# Fitting a nanobody to a DUF2087 domain

The surface this nanobody covers is mostly helical, with neighboring loops, and mixes glutamates and basic residues with small hydrophobic patches. It belongs to a DUF2087 domain-containing protein from Proteinivorax, and the sequence shown may be just one domain of it.

Target sequence: MNEIFETTQAQQEKIIKNYFEENEKLKLKQMPAKQKRKAVILKRIAEEFNPDSKYTEKEVNDLIENIYPDYVTIRRYLIEFGFMERTKDGSKYWIKR

Starting nanobody: QVQLVETGGGLVQTGGSLRLSCKASGRVSDLKSIGWFRQAPGKERDFVAKIGLIFGLITYADSVKGRFTISRDNASNMVYLLMNNLKPEDTAVYYCAAEPTLAAQKKKGPKYLYWGQGTQVTVSS

Structure prediction before any mutation:
């Protein structure tokens, strides 16, 4: 069941090409509706974080805002899709390996 | 901060194969991707391929898709470009280049901040 949402490398490349602009800076053009596509765009956004660092919520928001204006939605999705973790009180965020 | 060193260039006949290697050293955790570019004589530098260092996301230029394969070895900080079915138009100096994460790039600057010295690939008829 969960495997039905897996994407190939070719599918991931195509989704990224369609949903992002990356001239000088990475920009997400729109939020996809499908879970499979969301997972790919979130994975791409997660790559913008240093995997050895811990971030405050404001730092996460500021980073995401450079990519997409609705940073609250992206931040929640990064946790929900399992690309990031956080403390219970939300004081620190980090990339899940 | 980050050093990149390419190896594996050389002379090969049309239809042949080469594998380029890029060794990254230094503050590799500041990087989001490593990629390959090439520059033929009298031409602008062209994107070839890149691979994400956290989740392995790959992008190819259309001109090399299906012929070139980018991969990495996480343990050794090596990125490879396997070039199959080489053509004379693939002749160029190939450069390894790296993008910092947005978190590591505090000031506005070029997208690819770190560059290797380049390795010559020559494909003869």

Residues are numbered sequentially along each chain, not by an antibody scheme. Every structure here, and every gain, loss or tie, is estimated by computation rather than measured. Each mutant is made from the working design, the best so far, and its swaps carry forward only if it ranks better.

## CDR2 and the target's helices

Problem: The binder's F55, in CDR2, packs against target K43, A46, E47 and F83. What does F55→A do?

Solution: The mutant ranks worse and has no reliably predicted position on the target. A methyl group probably cannot fill the space that the ring covers.

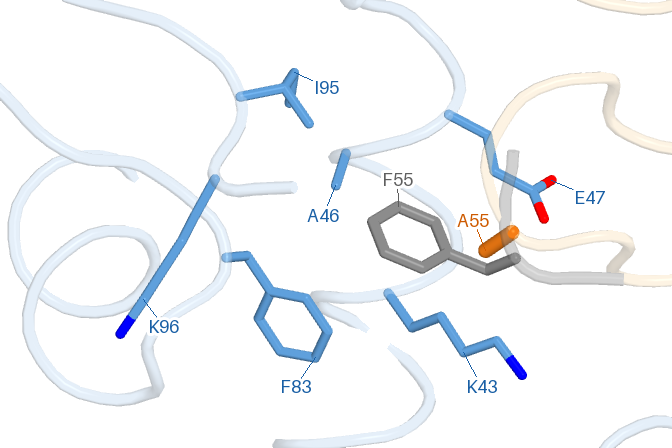
F55→A near target K43, A46, E47 and F83, with the old side chain gray, the new one orange and target residues blue. In every panel, a dashed line is a polar contact in that particular model; only those that persist from model to model count as bonds in the text.

Problem: Nearby, binder L57 lies among target Q12, I16, K43, R44 and E47. How does L57→K fare?

Solution: It ranks worse, and the binding arrangement becomes uncertain. Lysine could in principle pair with E47, but likely pays for bringing a charge beside I16, K43 and R44.

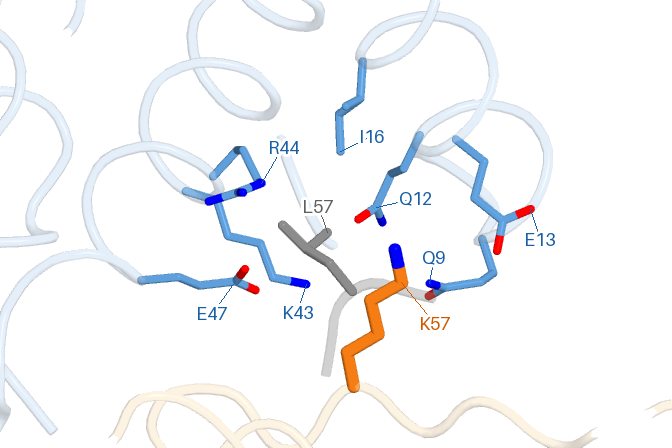
L57→K among target Q12, I16, K43, R44 and E47.

## Contacts across the three loops

Problem: In CDR2, G52 grazes target E47. In CDR3, L102 hydrogen-bonds through its backbone to target E48 and packs against E48, L63 and I67, while A103 touches target Y55 and L63. What comes of G52→A, L102→Y and A103→R together?

Solution: The ranking is about the same, so none is kept. A52 rests on E47, and Y102 retains only L63. R103 lies against target S53 and Y55, hydrogen-bonds to the K54 backbone and forms a salt bridge with E59. These gains may offset the losses at E48.

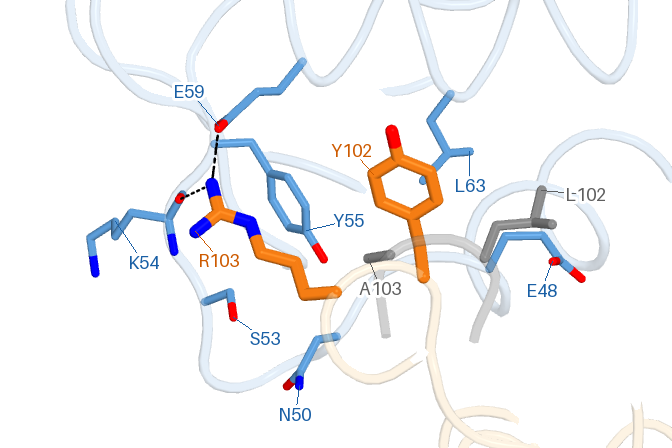
A103→R and L102→Y with target E48, S53, Y55, E59 and L63.

Problem: D30 in CDR1 hydrogen-bonds to target N50, while binder F55 and L57 both meet target K43 and E47. What happens with D30→S, F55→I and L57→R?

Solution: This combination ranks worse, with no dependable model of the complex. Losing the ring or adding a charge at 57 could be responsible, but the swaps cannot be separated.

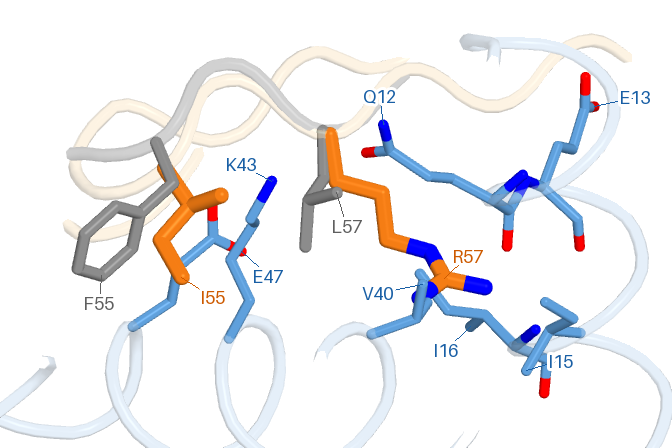
L57→R and F55→I, laid onto the earlier design's pose, near target I16, K43 and E47.

Problem: S29 in CDR1 hydrogen-bonds to target N50 and D52. In CDR2, L53 brushes target E47 and I58 rests on target Q9. How do S29→G, L53→T and I58→R fare?

Solution: Together they rank worse, and the nanobody's placement is unclear. Glycine removes a hydroxyl and may loosen CDR1, though either other swap could matter as much.

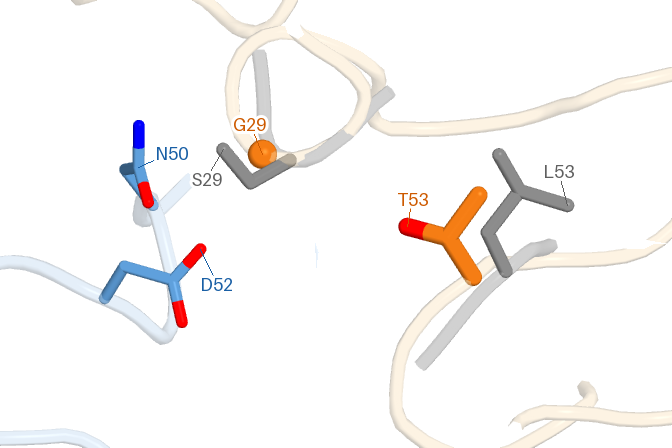
S29→G and L53→T with target N50 and D52.

Problem: Binder L102 sits against target E48, L63 and I67. What does L102→Y do alone?

Solution: It ranks about level with the working design, and leucine stays. Tyrosine keeps the backbone-to-backbone bond with E48 and the L63 contact, and adds a hydrogen bond to target N66. That bond may compensate for reduced packing.

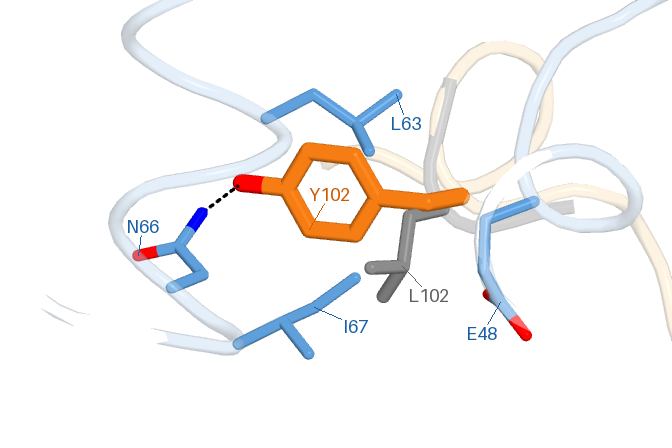
L102→Y beside target E48, L63, N66 and I67.

Problem: Binder L57 reaches target I16 and the long side chains of K43 and R44. What is the effect of L57→V?

Solution: Valine ranks worse and yields no trustworthy pose. It is still hydrophobic, but shorter and branched nearer the backbone, which suggests that reach and shape matter here.

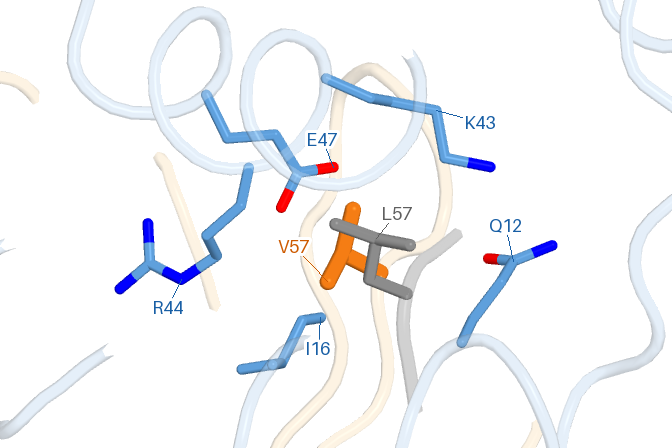
L57→V among target Q12, I16, K43, R44 and E47.

Problem: Binder F55 and L57 share target K43 and E47, and T101 in CDR3 touches target E48 and F49. What follows from F55→L, L57→T and T101→G?

Solution: The mutant ranks worse, and its contacts cannot be assigned with confidence. All three side chains shrink, so lost packing is plausible, with no single swap to blame.

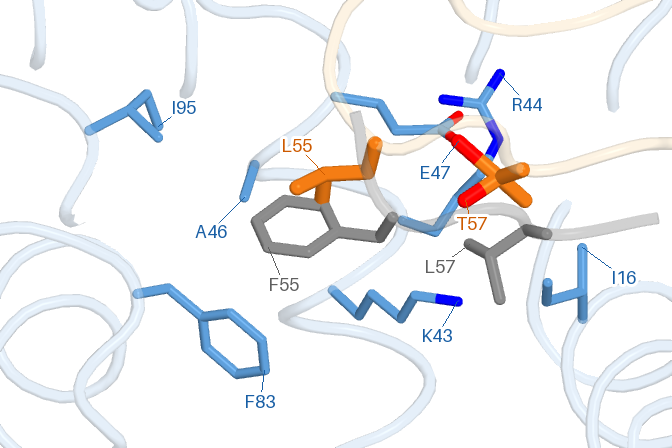
L57→T and F55→L near target I16, K43, E47 and F83.

Problem: Binder F55 touches target F83, L57 touches I16, and L102 touches L63 and I67. How does the set F55→L, L57→K and L102→G compare?

Solution: It ranks worse, without a well-defined complex. Lysine at 57 is already unfavorable alone, so this says little about the other two swaps.

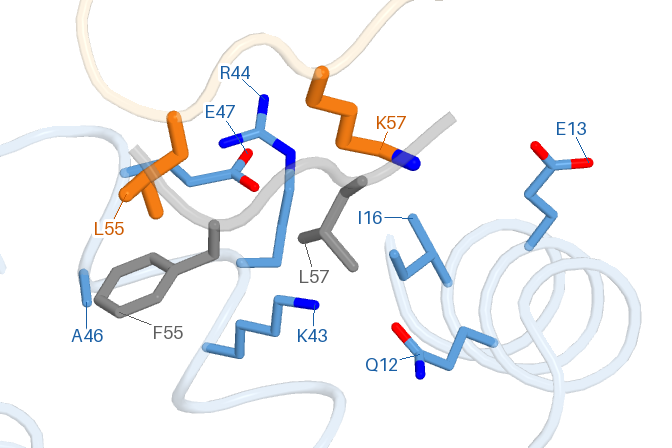
F55→L and L57→K near target I16, K43, R44 and E47.

Problem: Binder L57 contacts polar Q12 and E47 on the target as well as nonpolar I16. What about L57→H?

Solution: Histidine ranks worse, leaving the docking unresolved. Taken with lysine and valine, this flat, polar ring suggests a site suited to both leucine's shape and its hydrophobicity.

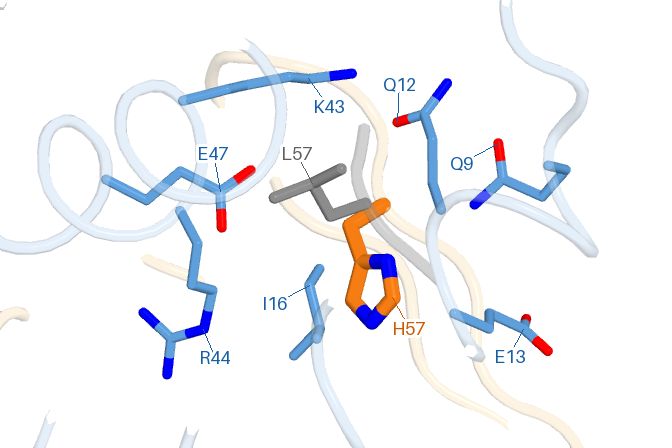
L57→H among target Q12, I16, K43, R44 and E47.

## Around target E48

Problem: Binder T101 lies against target E48 and F49. What does T101→N change?

Solution: The mutant ranks far better and becomes the working design. N101 packs against E48 alone. Binder A103 now reaches target F49 and binder K32 meets target E47, while binder F55 leaves E47. Binder K50 loses both its salt bridge to target E22 and its closeness to the like-charged R44. Asparagine may let CDR3 settle differently, but the contacts do not explain so large a gain.

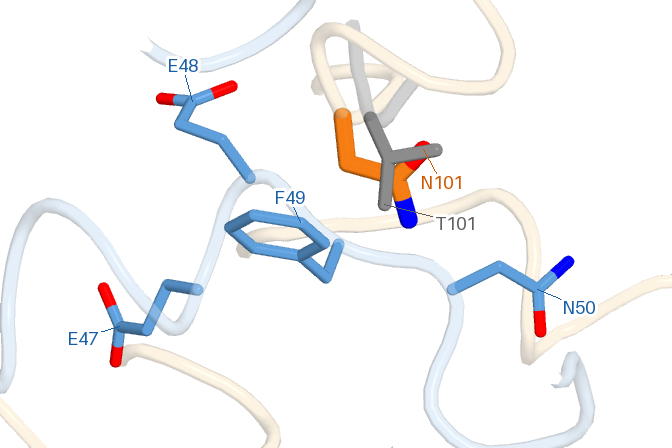
T101→N beside target E47, E48, F49 and N50.

Problem: K32 in CDR1 forms salt bridges with target E22 and E48, touches E47 and sits near positively charged R44. How does K32→W fare?

Solution: Tryptophan ranks far worse, and no convincing pose emerges. Its large, rigid ring probably cannot fit into this charged part of the interface.

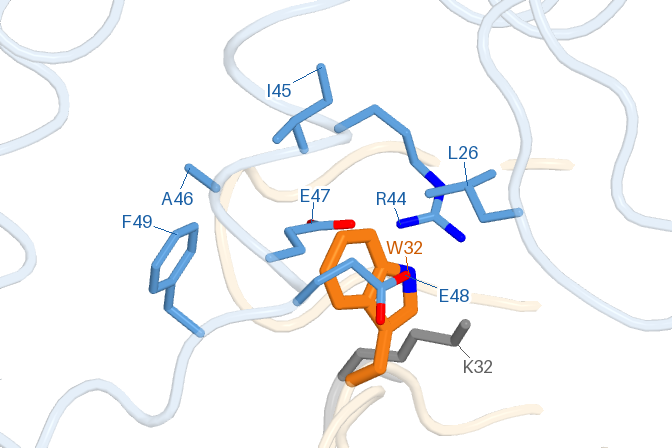
K32→W, laid onto the earlier design's pose, near target R44, E47 and E48.

Problem: In the working design, L102 bonds through its backbone to target E48 and packs against E48, L63, N66 and I67. What does L102→Q do?

Solution: It ranks worse. Glutamine preserves the E48 bonds and adds one to the L63 backbone, but no longer packs against N66 or I67. Since tyrosine is tolerated, the position seems to prefer a substantial nonpolar surface.

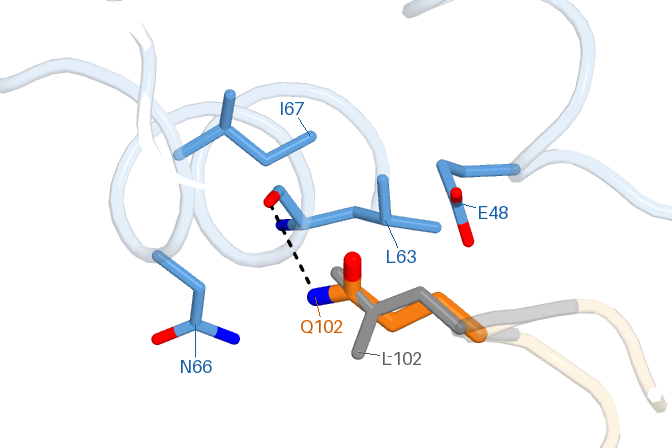
L102→Q beside target E48, L63, N66 and I67.

## The edge at target Q9

Problem: I58 in CDR2 leans only on target Q9. What happens with I58→K?

Solution: This mutant ranks far worse, although lysine still touches Q9. Binder T59 loses contact with target E13, binder A103 leaves target F49, and binder K50 returns to target E22 and R44. The swap may shift how the whole nanobody sits.

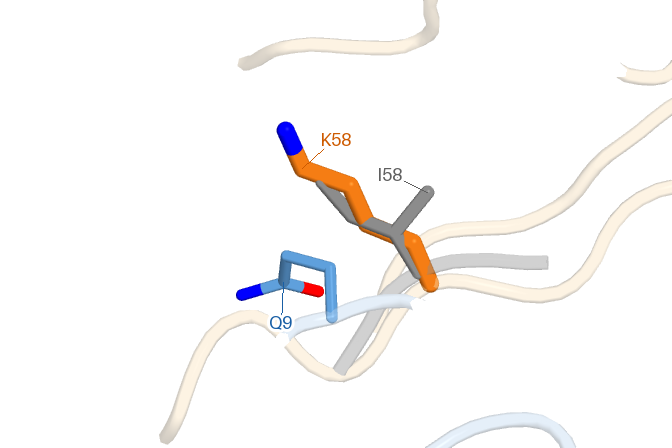
I58→K next to target Q9.

Problem: Binder I58 meets target Q9 with a side chain that branches next to the backbone. How does its isomer fare in I58→L?

Solution: Leucine ranks worse. The Q9 contact survives, but binder A103 again loses target F49. Both swaps at 58 suggest that isoleucine's branching helps support CDR2, with a charged replacement costing more than a hydrophobic one.

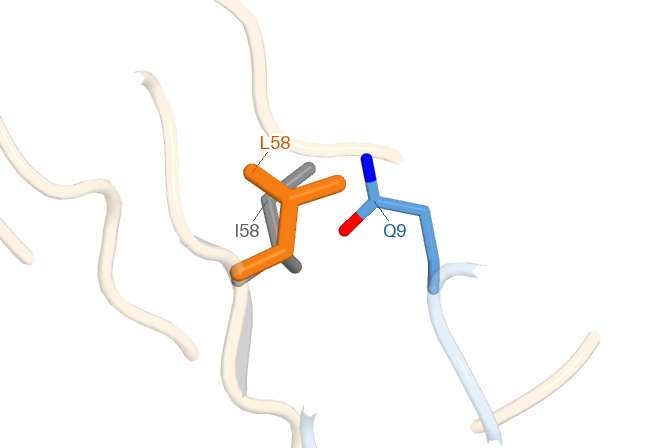
I58→L next to target Q9.

## The charged patch and its surroundings

Problem: Binder K32 pairs with target E22 and E48 while lying close to R44. What is the result of K32→A?

Solution: Alanine ranks far better and joins N101 in the working design. It makes only glancing contact with target E47 and E48. Binder K50 regains its salt bridge to E22, again near R44, and binder K111 hydrogen-bonds to the E22 backbone. Given the tryptophan result, relief of crowding is a likely reason, perhaps helped by removing lysine's charge from this spot.

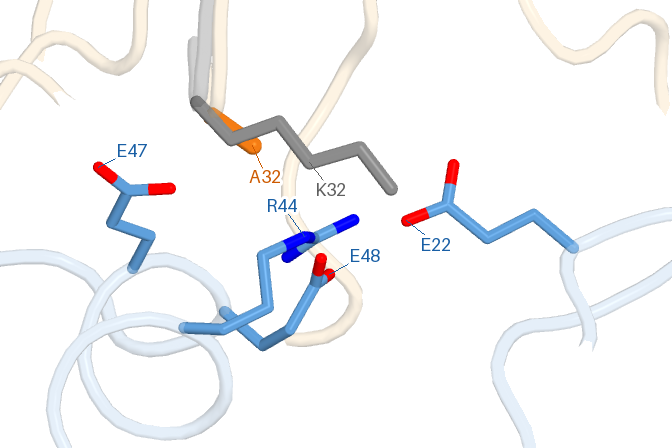
K32→A among target E22, R44, E47 and E48.

Problem: K106 in CDR3 has no steady contact with the target. Does K106→L alter the ranking?

Solution: The ranking is essentially unchanged, and the swap is not kept. Leucine finds no lasting partner either, which probably explains the tie.

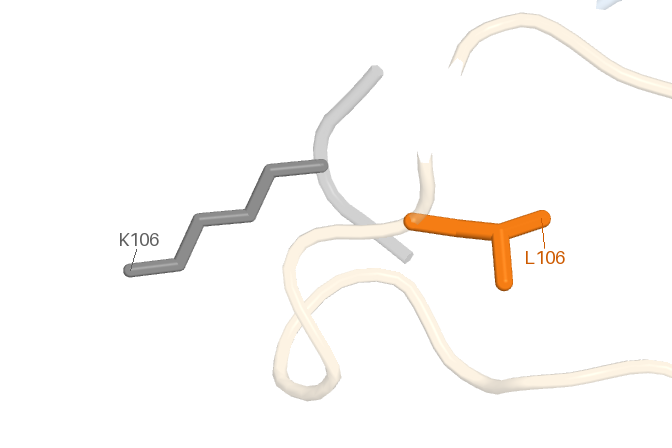
K106→L, with no target residue close enough to be drawn.

Problem: I54 in CDR2 touches target E47 and P51. In CDR3, E99 pairs with target R44 but sits near the like-charged E48, and K106 remains free of the target. What do I54→L, E99→R and K106→L do together?

Solution: The mutant ranks better, and all three swaps enter the working design. L54 packs against target A46, E47 and I95, and L106 now reaches target L63. R99 forms salt bridges with target E22 and E48, although it lies near R44, and binder K111 gives up its bonds to E22. Better charge matching and added packing may both contribute. K106→L is neutral alone, but its share here, like the others', is unknown.

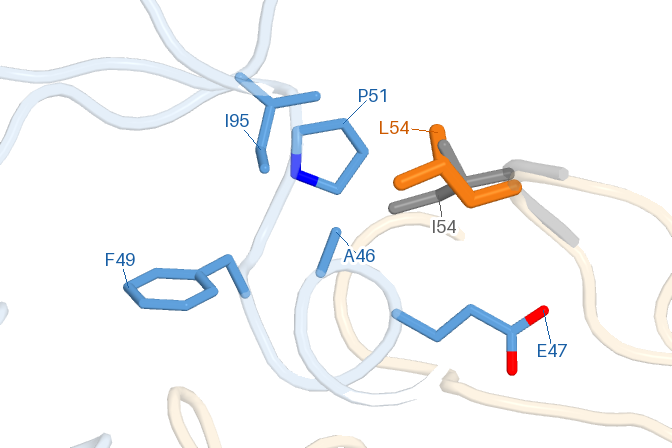
I54→L near target A46, E47, P51 and I95.

Problem: D30 in CDR1 hydrogen-bonds to N50 in a target loop. How does D30→Y compare?

Solution: It ranks worse, so aspartate stays. Tyrosine rests against N50 without the hydrogen bond. Binder P110 gains contacts with target K25 and L26, while binder L57 loses target E47 and binder L102 loses target N66. The ring apparently does not make up for the lost polar contact.

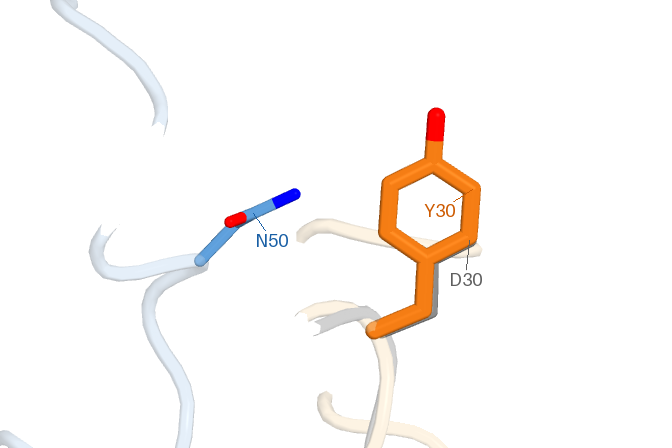
D30→Y beside target N50.

## The whole interface

The best design overall carries K32→A, I54→L, E99→R, T101→N and K106→L. It ranks far better than the starting nanobody, and its interface is predicted with confidence.

Final nanobody: QVQLVETGGGLVQTGGSLRLSCKASGRVSDLASIGWFRQAPGKERDFVAKIGLLFGLITYADSVKGRFTISRDNASNMVYLLMNNLKPEDTAVYYCAARPNLAAQLKKGPKYLYWGQGTQVTVSS

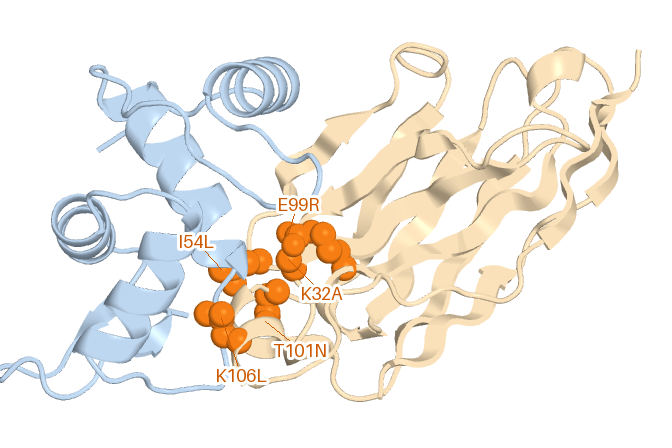
The final complex, with the target pale blue, the binder pale orange and side chains that differ from the start as orange spheres.

What does this target want from a binder? The predictions favor a hydrophobic CDR2, with phenylalanine at 55 against target K43 and F83, leucine at 57 among target I16, K43 and R44, and isoleucine at 58 beside target Q9. In CDR3 they favor asparagine at 101 and leucine at 102, where the backbone bonds to target E48 and the side chain covers L63 and I67. Tyrosine does about as well at 102.

Facing target E22, R44 and E48, the favored arrangement is a small alanine at 32 and an arginine at 99, though the arginine is supported only together with leucines at 54 and 106. Aspartate at 30 supplies a hydrogen bond to target N50.

The predictions argue against trimming 55 to alanine, putting a charged, polar or shorter residue at 57, using lysine or even leucine at 58, placing glutamine at 102, and adding a bulky aromatic at 30 or 32.